Side-chain swaps in a minibinder against a Streptomyces nitrilase-family protein

The target was a Streptomyces nitrilase/cyanide hydratase and apolipoprotein N-acyltransferase, possibly a single domain of it.

Target sequence: MASGPRGCPGPVAPAPACLAIAMQHTTDTGRCGRIRTLATMRADTETTPAPGAPDGPDGSGDLLGLGPEYLAFWREYHLCTLTTQRPDGSPHLVPVGVTFEPETGTARVITNRNSRKVANILRSTDEGGARVAVCQVDRGRWATLEGRARIRTEEAVVADAVRRYAERYGRTPGPNPDRVVIEIAVRRALGRGAGISRAS

Starting minibinder sequence: MTEAEMRDWLKENYKVWAGIIEAVVSSGSSEDDKEAKEDAKDPLDAALGPEDTKAFIAWAKSPEGQALIEELRSQ

Predicted starting complex, target first:
């Protein structure tokens, strides 16, 4: 008995809308036509490693093993790129500054609230936050942080991100009432040429 | 930002920022390129803030800014 032909090629259905519906005050009475946004309490502990990635199903555990040269590379003055996913699944990849806090596994990007990268993150239905990556390259050294992003607008959070930015990049940015923070819970670190693992 | 500050910042940052600076100062601004120009401008806004970015871009397009960019590009 023959099985039917395979369906269309392409990825499996987009990540399921795993966001659990939580009743909140509706925030949208305008032109969008959308009424509610929900967050799901799905496990953010996906344990299946990606092919070719370092071992380590627990991103936090991997971050504790990062070598001092790798961490120093993230403190050096380097511009990075950030990839986000457009609603249609296509990639958006643009230059950003990044600060990395290894103690909490947090990476941060300061940007404008109306930017494409922010819209991509806000529209994501990925469980546990929008899947993103940041990368920096310096000749034969490169480093990537992969993780889940959310947008922070709280004044204290934005001020902290600006302070961290100034520490890495040597200048405090001027005021920007539209500034927000892309806060990345780092799940995986990759890289080569800069001592990614502690050596004994 | 004063002109002296813009010159100093450009000298210190050109090696890292050259591609972004070249992208935002290029002539022939088009509405079709609006998103791409905003994406290129965003890291300058992050570094300088929007008012200083505006001043920097205007200065970088001026003959004085272009002369320094040419000098740094040739190094």
């Amino acid at each position: 008995m023959a099985s039917g032909p395979r369906g269309c090629p392409g990825p499996v259905a987009p990540a399921p809308a795993c966001l659990a519906i939580a009743m909140q005050h509706t925030t949208d009475t305008g032109r969008c036509g959308r009424i509610r946004t929900l967050a799901t309490m799905r496990a953010d502990t996906e344990t299946t490693p990606a092919p070719g990635a370092p071992d380590g199903p627990d991103g936090s555990g991997d971050l504790l093993g990062l070598g001092p040269e790798y961490l120093a590379f993230w403190r050096e003055y380097h511009l990075c790129t950030l990839t986000t996913q457009r609603p249609d699944g296509s990639p958006h990849l643009v230059p950003v500054g990044v600060t990395f806090e290894p103690e909490t596994g947090t990476a941060r990007v300061i940007t404008n609230r109306n930017s494409r990268k922010v819209a991509n993150i806000l529209r994501s239905t990925d469980e546990g936050g929008a899947r993103v990556a940041v990368c920096q390259v310096d000749r034969g050294r490169w480093a990537t942080l992969e993780g889940r992003a959310r947008i922070r607008t709280e004044e204290a959070v934005v001020a902290d991100a600006v302070r961290r930015y100034a520490e890495r990049y040597g200048r405090t940015p001027g005021p920007n009432p539209d500034r927000v923070v892309i806060e990345i819970a780092v799940r995986r670190a990759l890289g080569r040429g800069a001592g990614i693992s502690r050596a004994s | 930002m004063t002109e002296a500050e813009m010159r100093d910042w450009l000298k210190e940052n050109y090696k890292v920022w050259a591609g972004i600076i070249e992208a935002v100062v290029s002539s022939g601004s088009s509405e079709d390129d609006k998103e791409a120009k905003e994406d290129a401008k965003d890291p300058l806004d992050a570094a300088l803030g929007p008012e200083d970015t505006k001043a920097f871009i205007a200065w970088a397009k001026s003959p004085e800014g272009q002369a320094l960019i040419e000098e740094l590009r040739s190094q």

All structures and binding effects described here were computed, and none came from measurement.

Under D42N, the first swap, the predicted interface became far weaker than that of the starting design, which served as the incumbent, or best design so far. D42, in the binder's second helix, had hydrogen-bonded to the target's T111 and N112 and formed a salt bridge with its K117. Asparagine is nearly the same size but lacks the charge and replaces an acceptor oxygen with a donor group. The variant had no reliable binding pose, which suggested that this polar site needed a carboxylate.

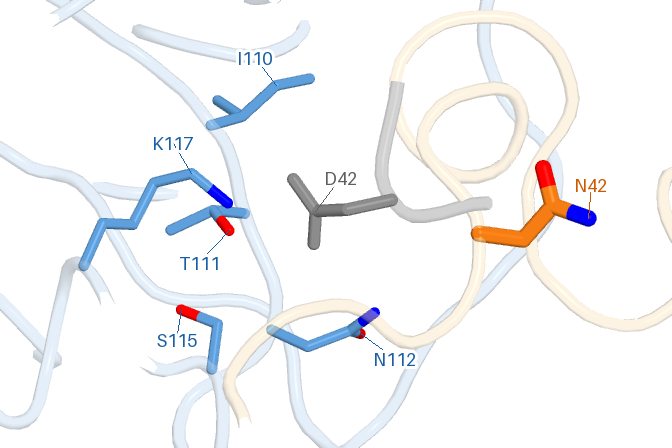
D42N overlaid on the incumbent's pose near target T111, N112 and K117, with the old side chain gray, the new one orange and target residues blue. Throughout, dashed lines are the polar contacts of just the one model drawn; the text goes by what most predictions agree on, which may be fewer bonds.

The triple swap M1Y/L48E/G49Y was expected to weaken the complex greatly. The binder's terminal M1 and second-helix L48 had both rested against the target's R171, while G49, in a loop, only grazed target P173, G174 and R179. Glutamate might have seemed a natural partner for the arginine, and tyrosine offered more surface, yet the variant could not be placed with confidence. The loss could not be assigned to any one swap.

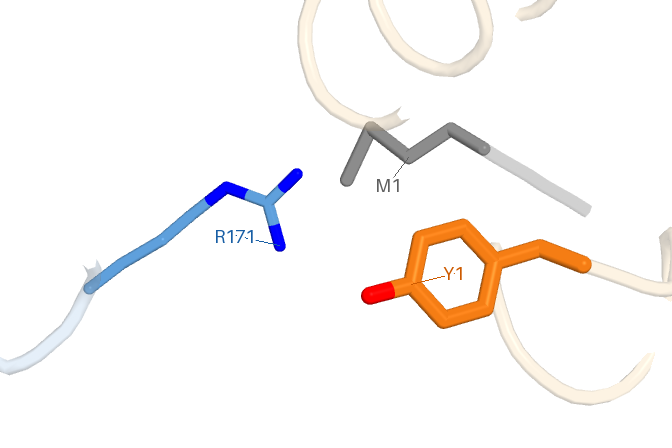
M1Y overlaid on the incumbent's pose beside target R171.

With W17M/I20F/D42N in place, predicted binding fell sharply. In the binder's first helix, W17 had hydrogen-bonded to target Y77 and lain against L79, and I20 had touched target P95. Both replacements were hydrophobic, but no dependable pose emerged. Since D42N had been as damaging alone, the result said little about the other two swaps beyond their failure to rescue it.

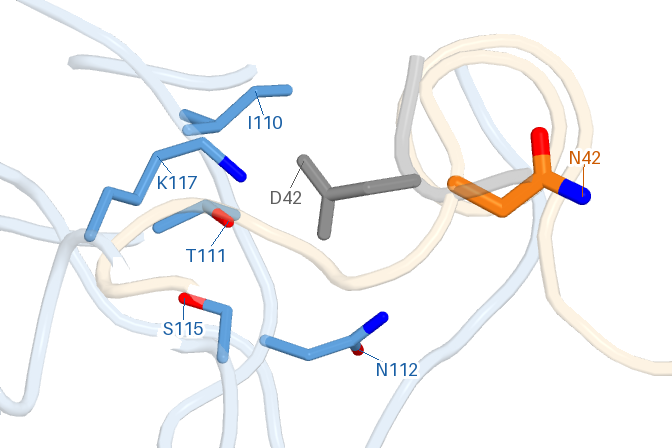
D42N from the triple variant, overlaid on the incumbent's pose near target T111, N112 and K117.

In predicted binding, the W17F/P43V/A46S variant was improved, and it became the incumbent. F17 kept the contact with target L79 but gave up tryptophan's hydrogen bond to Y77. In the second helix, V43 met target P95 as the proline had. A46 had sat against target I110 and Y165, whereas S46 stayed against I110 and hydrogen-bonded to its backbone. The binder's E35 also gained packing against target R116. A small hydroxyl satisfying a backbone group was a plausible source of the gain, as was removing a proline from a helix, but the swaps were not separated.

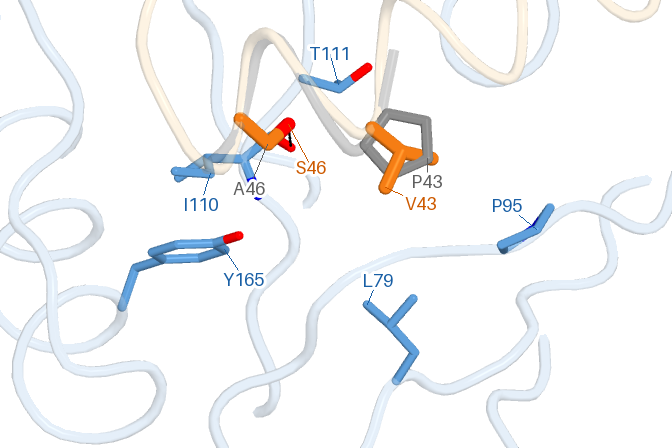
A46S and P43V with target L79, P95, I110 and Y165.

Under E35Y, the modelled interface became much weaker. E35, in the binder's second helix, had formed salt bridges with the target's R86 and R116. The tyrosine made no lasting contact with the target, and the binder shifted position. An acid facing these arginines apparently helped to hold this design in place, a role that a neutral ring did not fill.

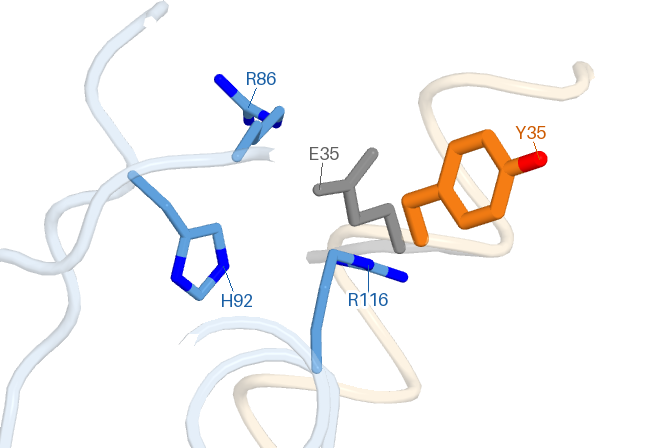
E35Y with target R86, H92 and R116.

E12A was expected to leave the complex essentially unchanged, and the incumbent was retained. Neither the glutamate nor the alanine at this first-helix position engaged the target consistently. Unlike the acids at binder positions 35 and 42, this one had no target partner to lose, which probably explained why it was dispensable.

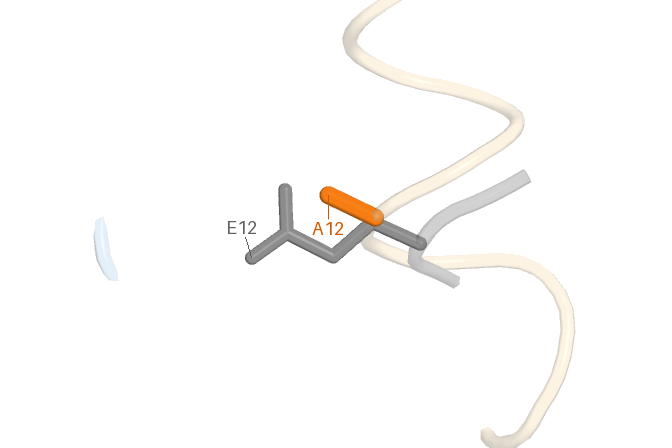
E12A, with no target residue close enough to be drawn.

With S46A/A47I/P50D in place, computed binding fell steeply, and no trustworthy pose remained. S46A removed the hydroxyl that had bonded to the backbone of target I110. A47I added a branched side chain where the binder's second helix only brushed target Y165, R171 and P173, and P50D replaced a third-helix proline that had leaned on target N176. The starting design had tolerated alanine at 46, so the other swaps were the likelier causes, although neither was isolated.

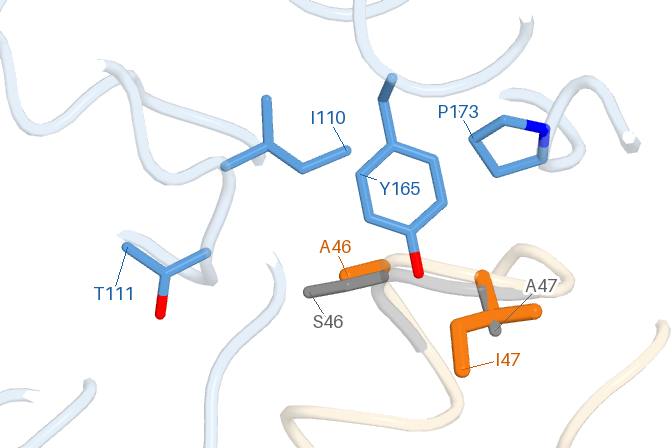
S46A and A47I overlaid on the incumbent's pose near target I110, Y165 and P173.

As far as binding could be predicted, the L48N variant was severely impaired. The binder's L48 had laid its side chain against target R171 while its backbone hydrogen-bonded to that of target G174. With asparagine, the binder had no well-defined placement. Arginine has a hydrocarbon stem beneath its charged tip, and leucine may have provided a nonpolar surface for it that a small polar amide could not.

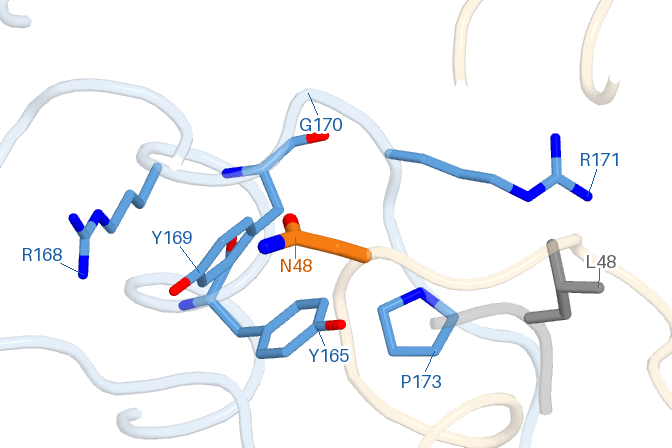
L48N overlaid on the incumbent's pose near target Y165, R171 and P173.

Under V16A/A47G/L48Q, the predicted interface became far weaker. V16A trimmed a first-helix side chain that had nestled against target Y77 and L79, and A47G put a flexible residue into the second helix. L48Q again set a polar group where leucine had met target R171. The pose was too uncertain to interpret. The outcome agreed with a need for leucine at 48, though the accompanying swaps could have contributed.

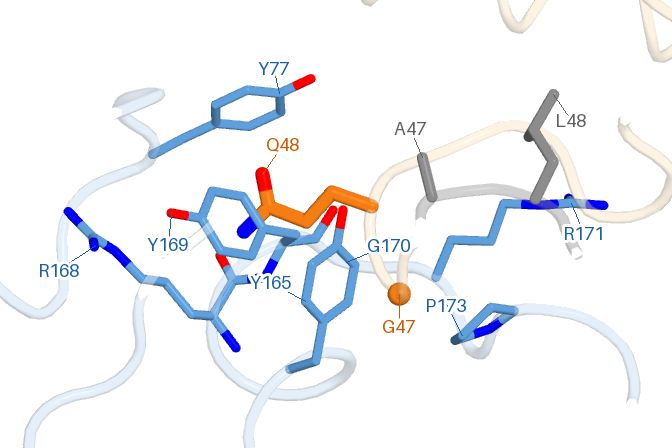
L48Q and A47G overlaid on the incumbent's pose near target Y165, R171 and P173.

The combination E35S/S46F/D52P was expected to weaken the complex drastically. E35S removed the acid paired with target R86 and R116, and S46F put a large ring in place of the hydroxyl at target I110. D52P exchanged a salt bridge to target R171 for a proline in the binder's third helix. Lost charge pairing, crowding and helix distortion were all possible, and without a credible pose they could not be distinguished.

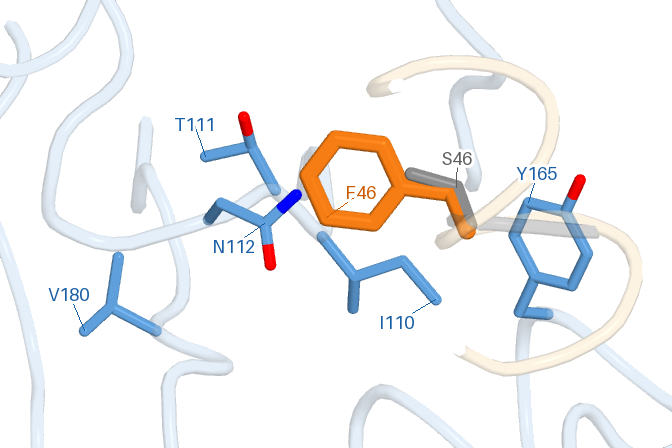
S46F overlaid on the incumbent's pose near target I110, T111 and Y165.

With V16Q in place, predicted binding rose, and this variant became the incumbent. Like the valine, the binder's Q16 lay against target Y77 and L79, but it also hydrogen-bonded to the backbone of L79. Glutamine's methylene groups can preserve nonpolar contact while its amide reaches a polar partner. Because the swap was made alone, the gain belonged to it and most likely reflected the added bond.

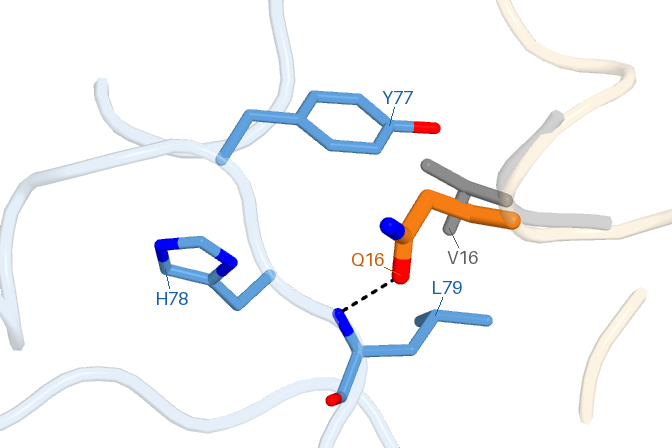
V16Q with target Y77, H78 and L79.

In modelled binding, the D42T/S46E/P50S variant was heavily impaired. T42 only skimmed the target site where aspartate had bonded to T111, N112 and K117. E46 took over a hydrogen bond to target T111 and a salt bridge to K117, but lacked serine's bond to the I110 backbone. S50 stayed against target N176 and added bonding to the P175 backbone. Elsewhere, the binder's D45 gained packing on target N112, while its N13, Q16 and L48 lost packing on target Y77, L79 and R171, respectively. An acid at 46 thus seemed a poor substitute for one at 42, at least in this combination.

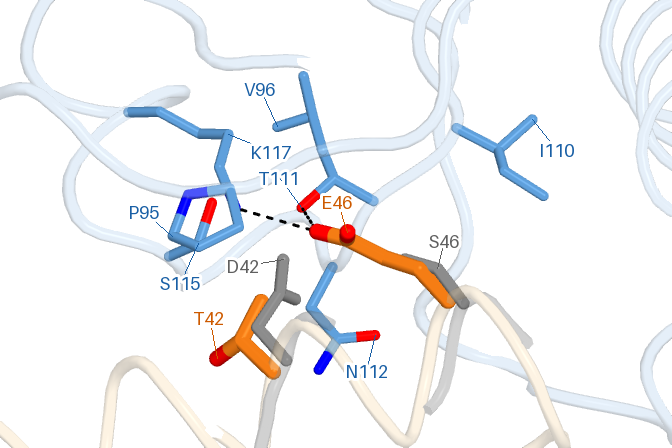
S46E and D42T with target I110, T111, N112 and K117.

Under K11L/S29T/D39E, the computed interface became stronger, and all three swaps passed into the incumbent. Binder positions 11, in the first helix, and 29, in a loop, had no persistent target contact before or after. In the second helix, E39 kept aspartate's hydrogen bond to target H92 and its contact with V94, and added a salt bridge to K117. The binder's S46 gained contact with target Y165, although E35 lost its packing on target R116 and L48 a backbone hydrogen bond to target R171. Glutamate's extra reach was the most direct explanation, but D39E was never tested alone.

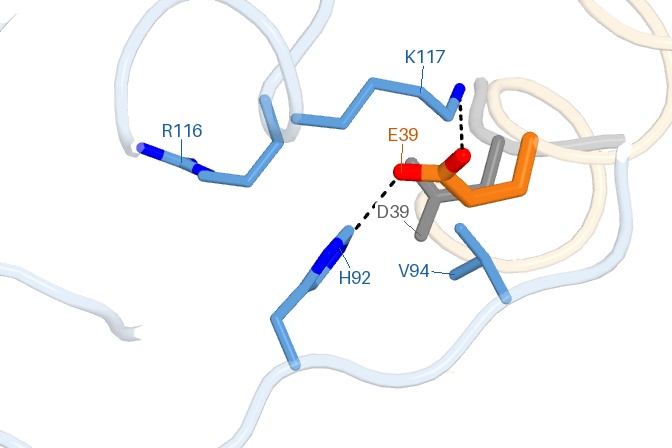
D39E with target H92, V94, R116 and K117.

A47N was expected to leave the strength of the complex about the same, so it was not carried forward. The backbone of the binder's A47 already hydrogen-bonded to target Y165. Asparagine kept that bond, added one from its side chain and pressed against target Y165 and R171, while the binder's V43 gained contact with target L79. The contacts did not explain the absence of a gain.

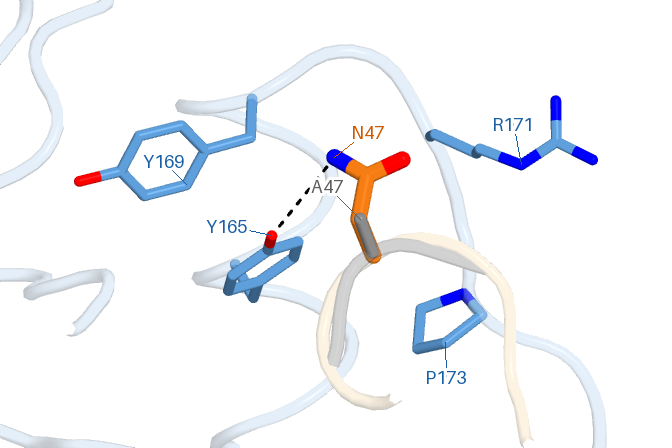
A47N with target Y165, R171 and P173, the old binder overlaid on the new pose.

With E39S in place, predicted binding fell. The binder's serine lost the hydrogen bond to target H92 and the salt bridge to K117, and scarcely reached V94. It was presumably too short, as well as uncharged, for the role glutamate had played. The decline supported the value of an acid at 39, though it was milder than the one that followed removal of the charge at 42.

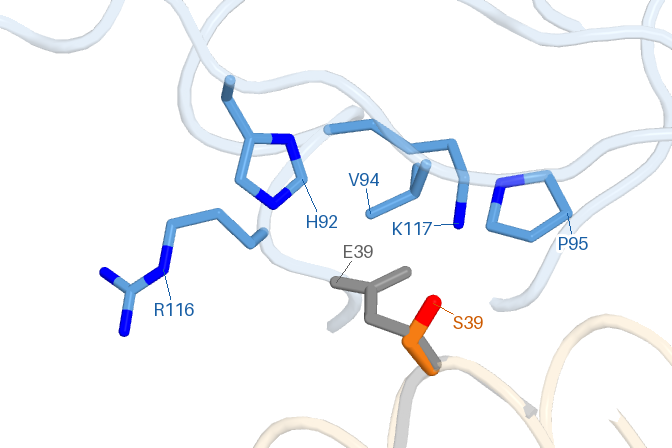
E39S with target H92, V94 and K117.

For predicted binding, the I20K/S46H/A47I variant was badly impaired and yielded no convincing pose. I20K placed a charge where the binder's isoleucine had made nonpolar contact with target P95. S46H and A47I enlarged neighboring residues facing target I110 and Y165. Every variant with a large residue at 46 had fared poorly, which suggested limited room there, but each had carried other swaps too.

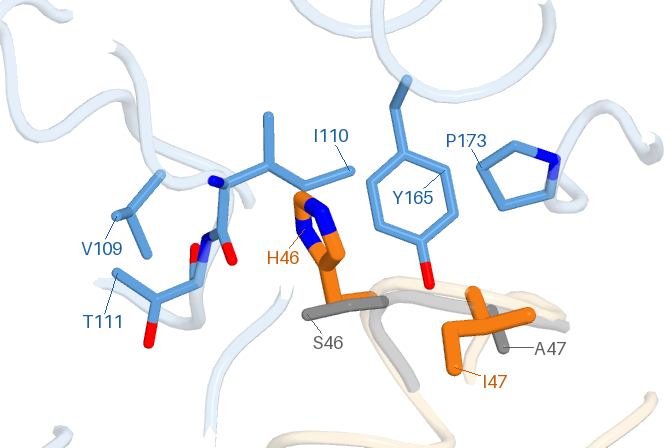
S46H and A47I overlaid on the incumbent's pose near target I110, Y165 and P173.

Under N13S/D42T/L48A, the modelled interface became far weaker. N13S shortened a first-helix residue that had touched and hydrogen-bonded to target Y77. D42T removed the carboxylate serving target T111, N112 and K117, and L48A cut back the side chain against target R171. With separate parts of the interface altered together and no reliable pose, the share of each was unknown.

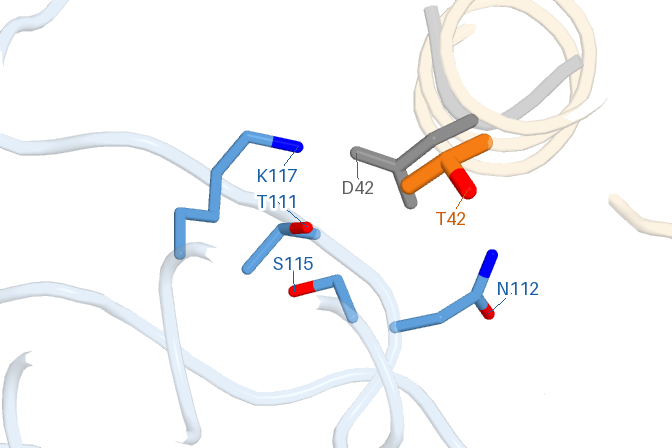
D42T overlaid on the incumbent's pose near target T111, N112 and K117.

L48A on its own was expected to weaken the complex greatly. The alanine kept the backbone hydrogen bond to target G174 but lost the packing against R171, and the binder shifted. Its F17 gained contact with target Y77, but N13 lost its hydrogen bond to that residue, and Q16 lost both its Y77 contact and its bond to the L79 backbone. Together with the polar replacements, this implied that position 48 needed bulk as well as nonpolar character, and that it helped to seat even the first helix.

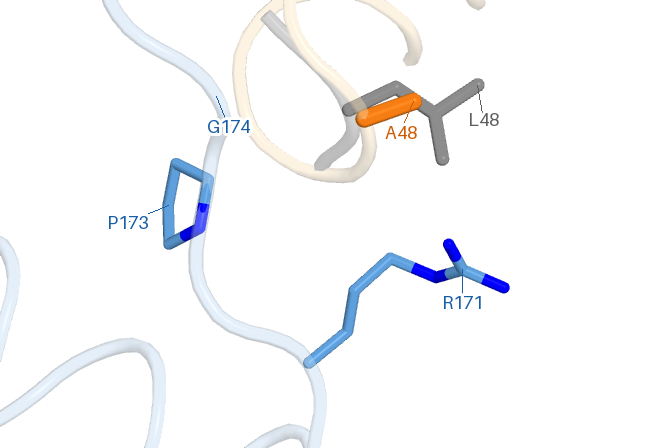
L48A with target R171, P173 and G174.

The best design overall therefore carried K11L/V16Q/W17F/S29T/D39E/P43V/A46S. It was predicted to bind far better than the starting design, and its interface was modelled with confidence.

Final minibinder sequence: MTEAEMRDWLLENYKQFAGIIEAVVSSGTSEDDKEAKEEAKDVLDSALGPEDTKAFIAWAKSPEGQALIEELRSQ

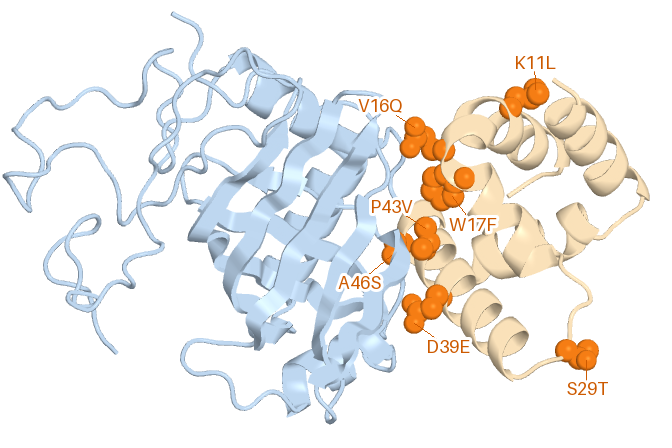
The whole final complex, with the target pale blue, the binder pale orange and side chains that differ from the start as orange spheres.

Taken together, the predictions favored a binder anchored through its second helix by aspartate at 42, facing target T111, N112 and K117, and leucine at 48, against target R171. They favored an acid at 39, with glutamate long enough to span target H92 and K117, and a small residue at 46, where serine could bond to the target's I110 backbone. In the first helix, they favored glutamine at 16, which combined packing with a bond to the target's L79 backbone. Nonpolar F17, I20 and V43 covered target L79 and P95, while the binder's N13, D45 and P50 met target Y77, N112 and N176, though none of these was tested singly.

The predictions disfavored neutral residues at binder position 42, polar or small residues at 48, serine at 39 and, less certainly, bulk at 46. They also argued against replacing the acid at 35 with tyrosine, although E35 was not among the main contacts of the final design. Alanine at 12 and asparagine at 47 were tolerated without predicted benefit.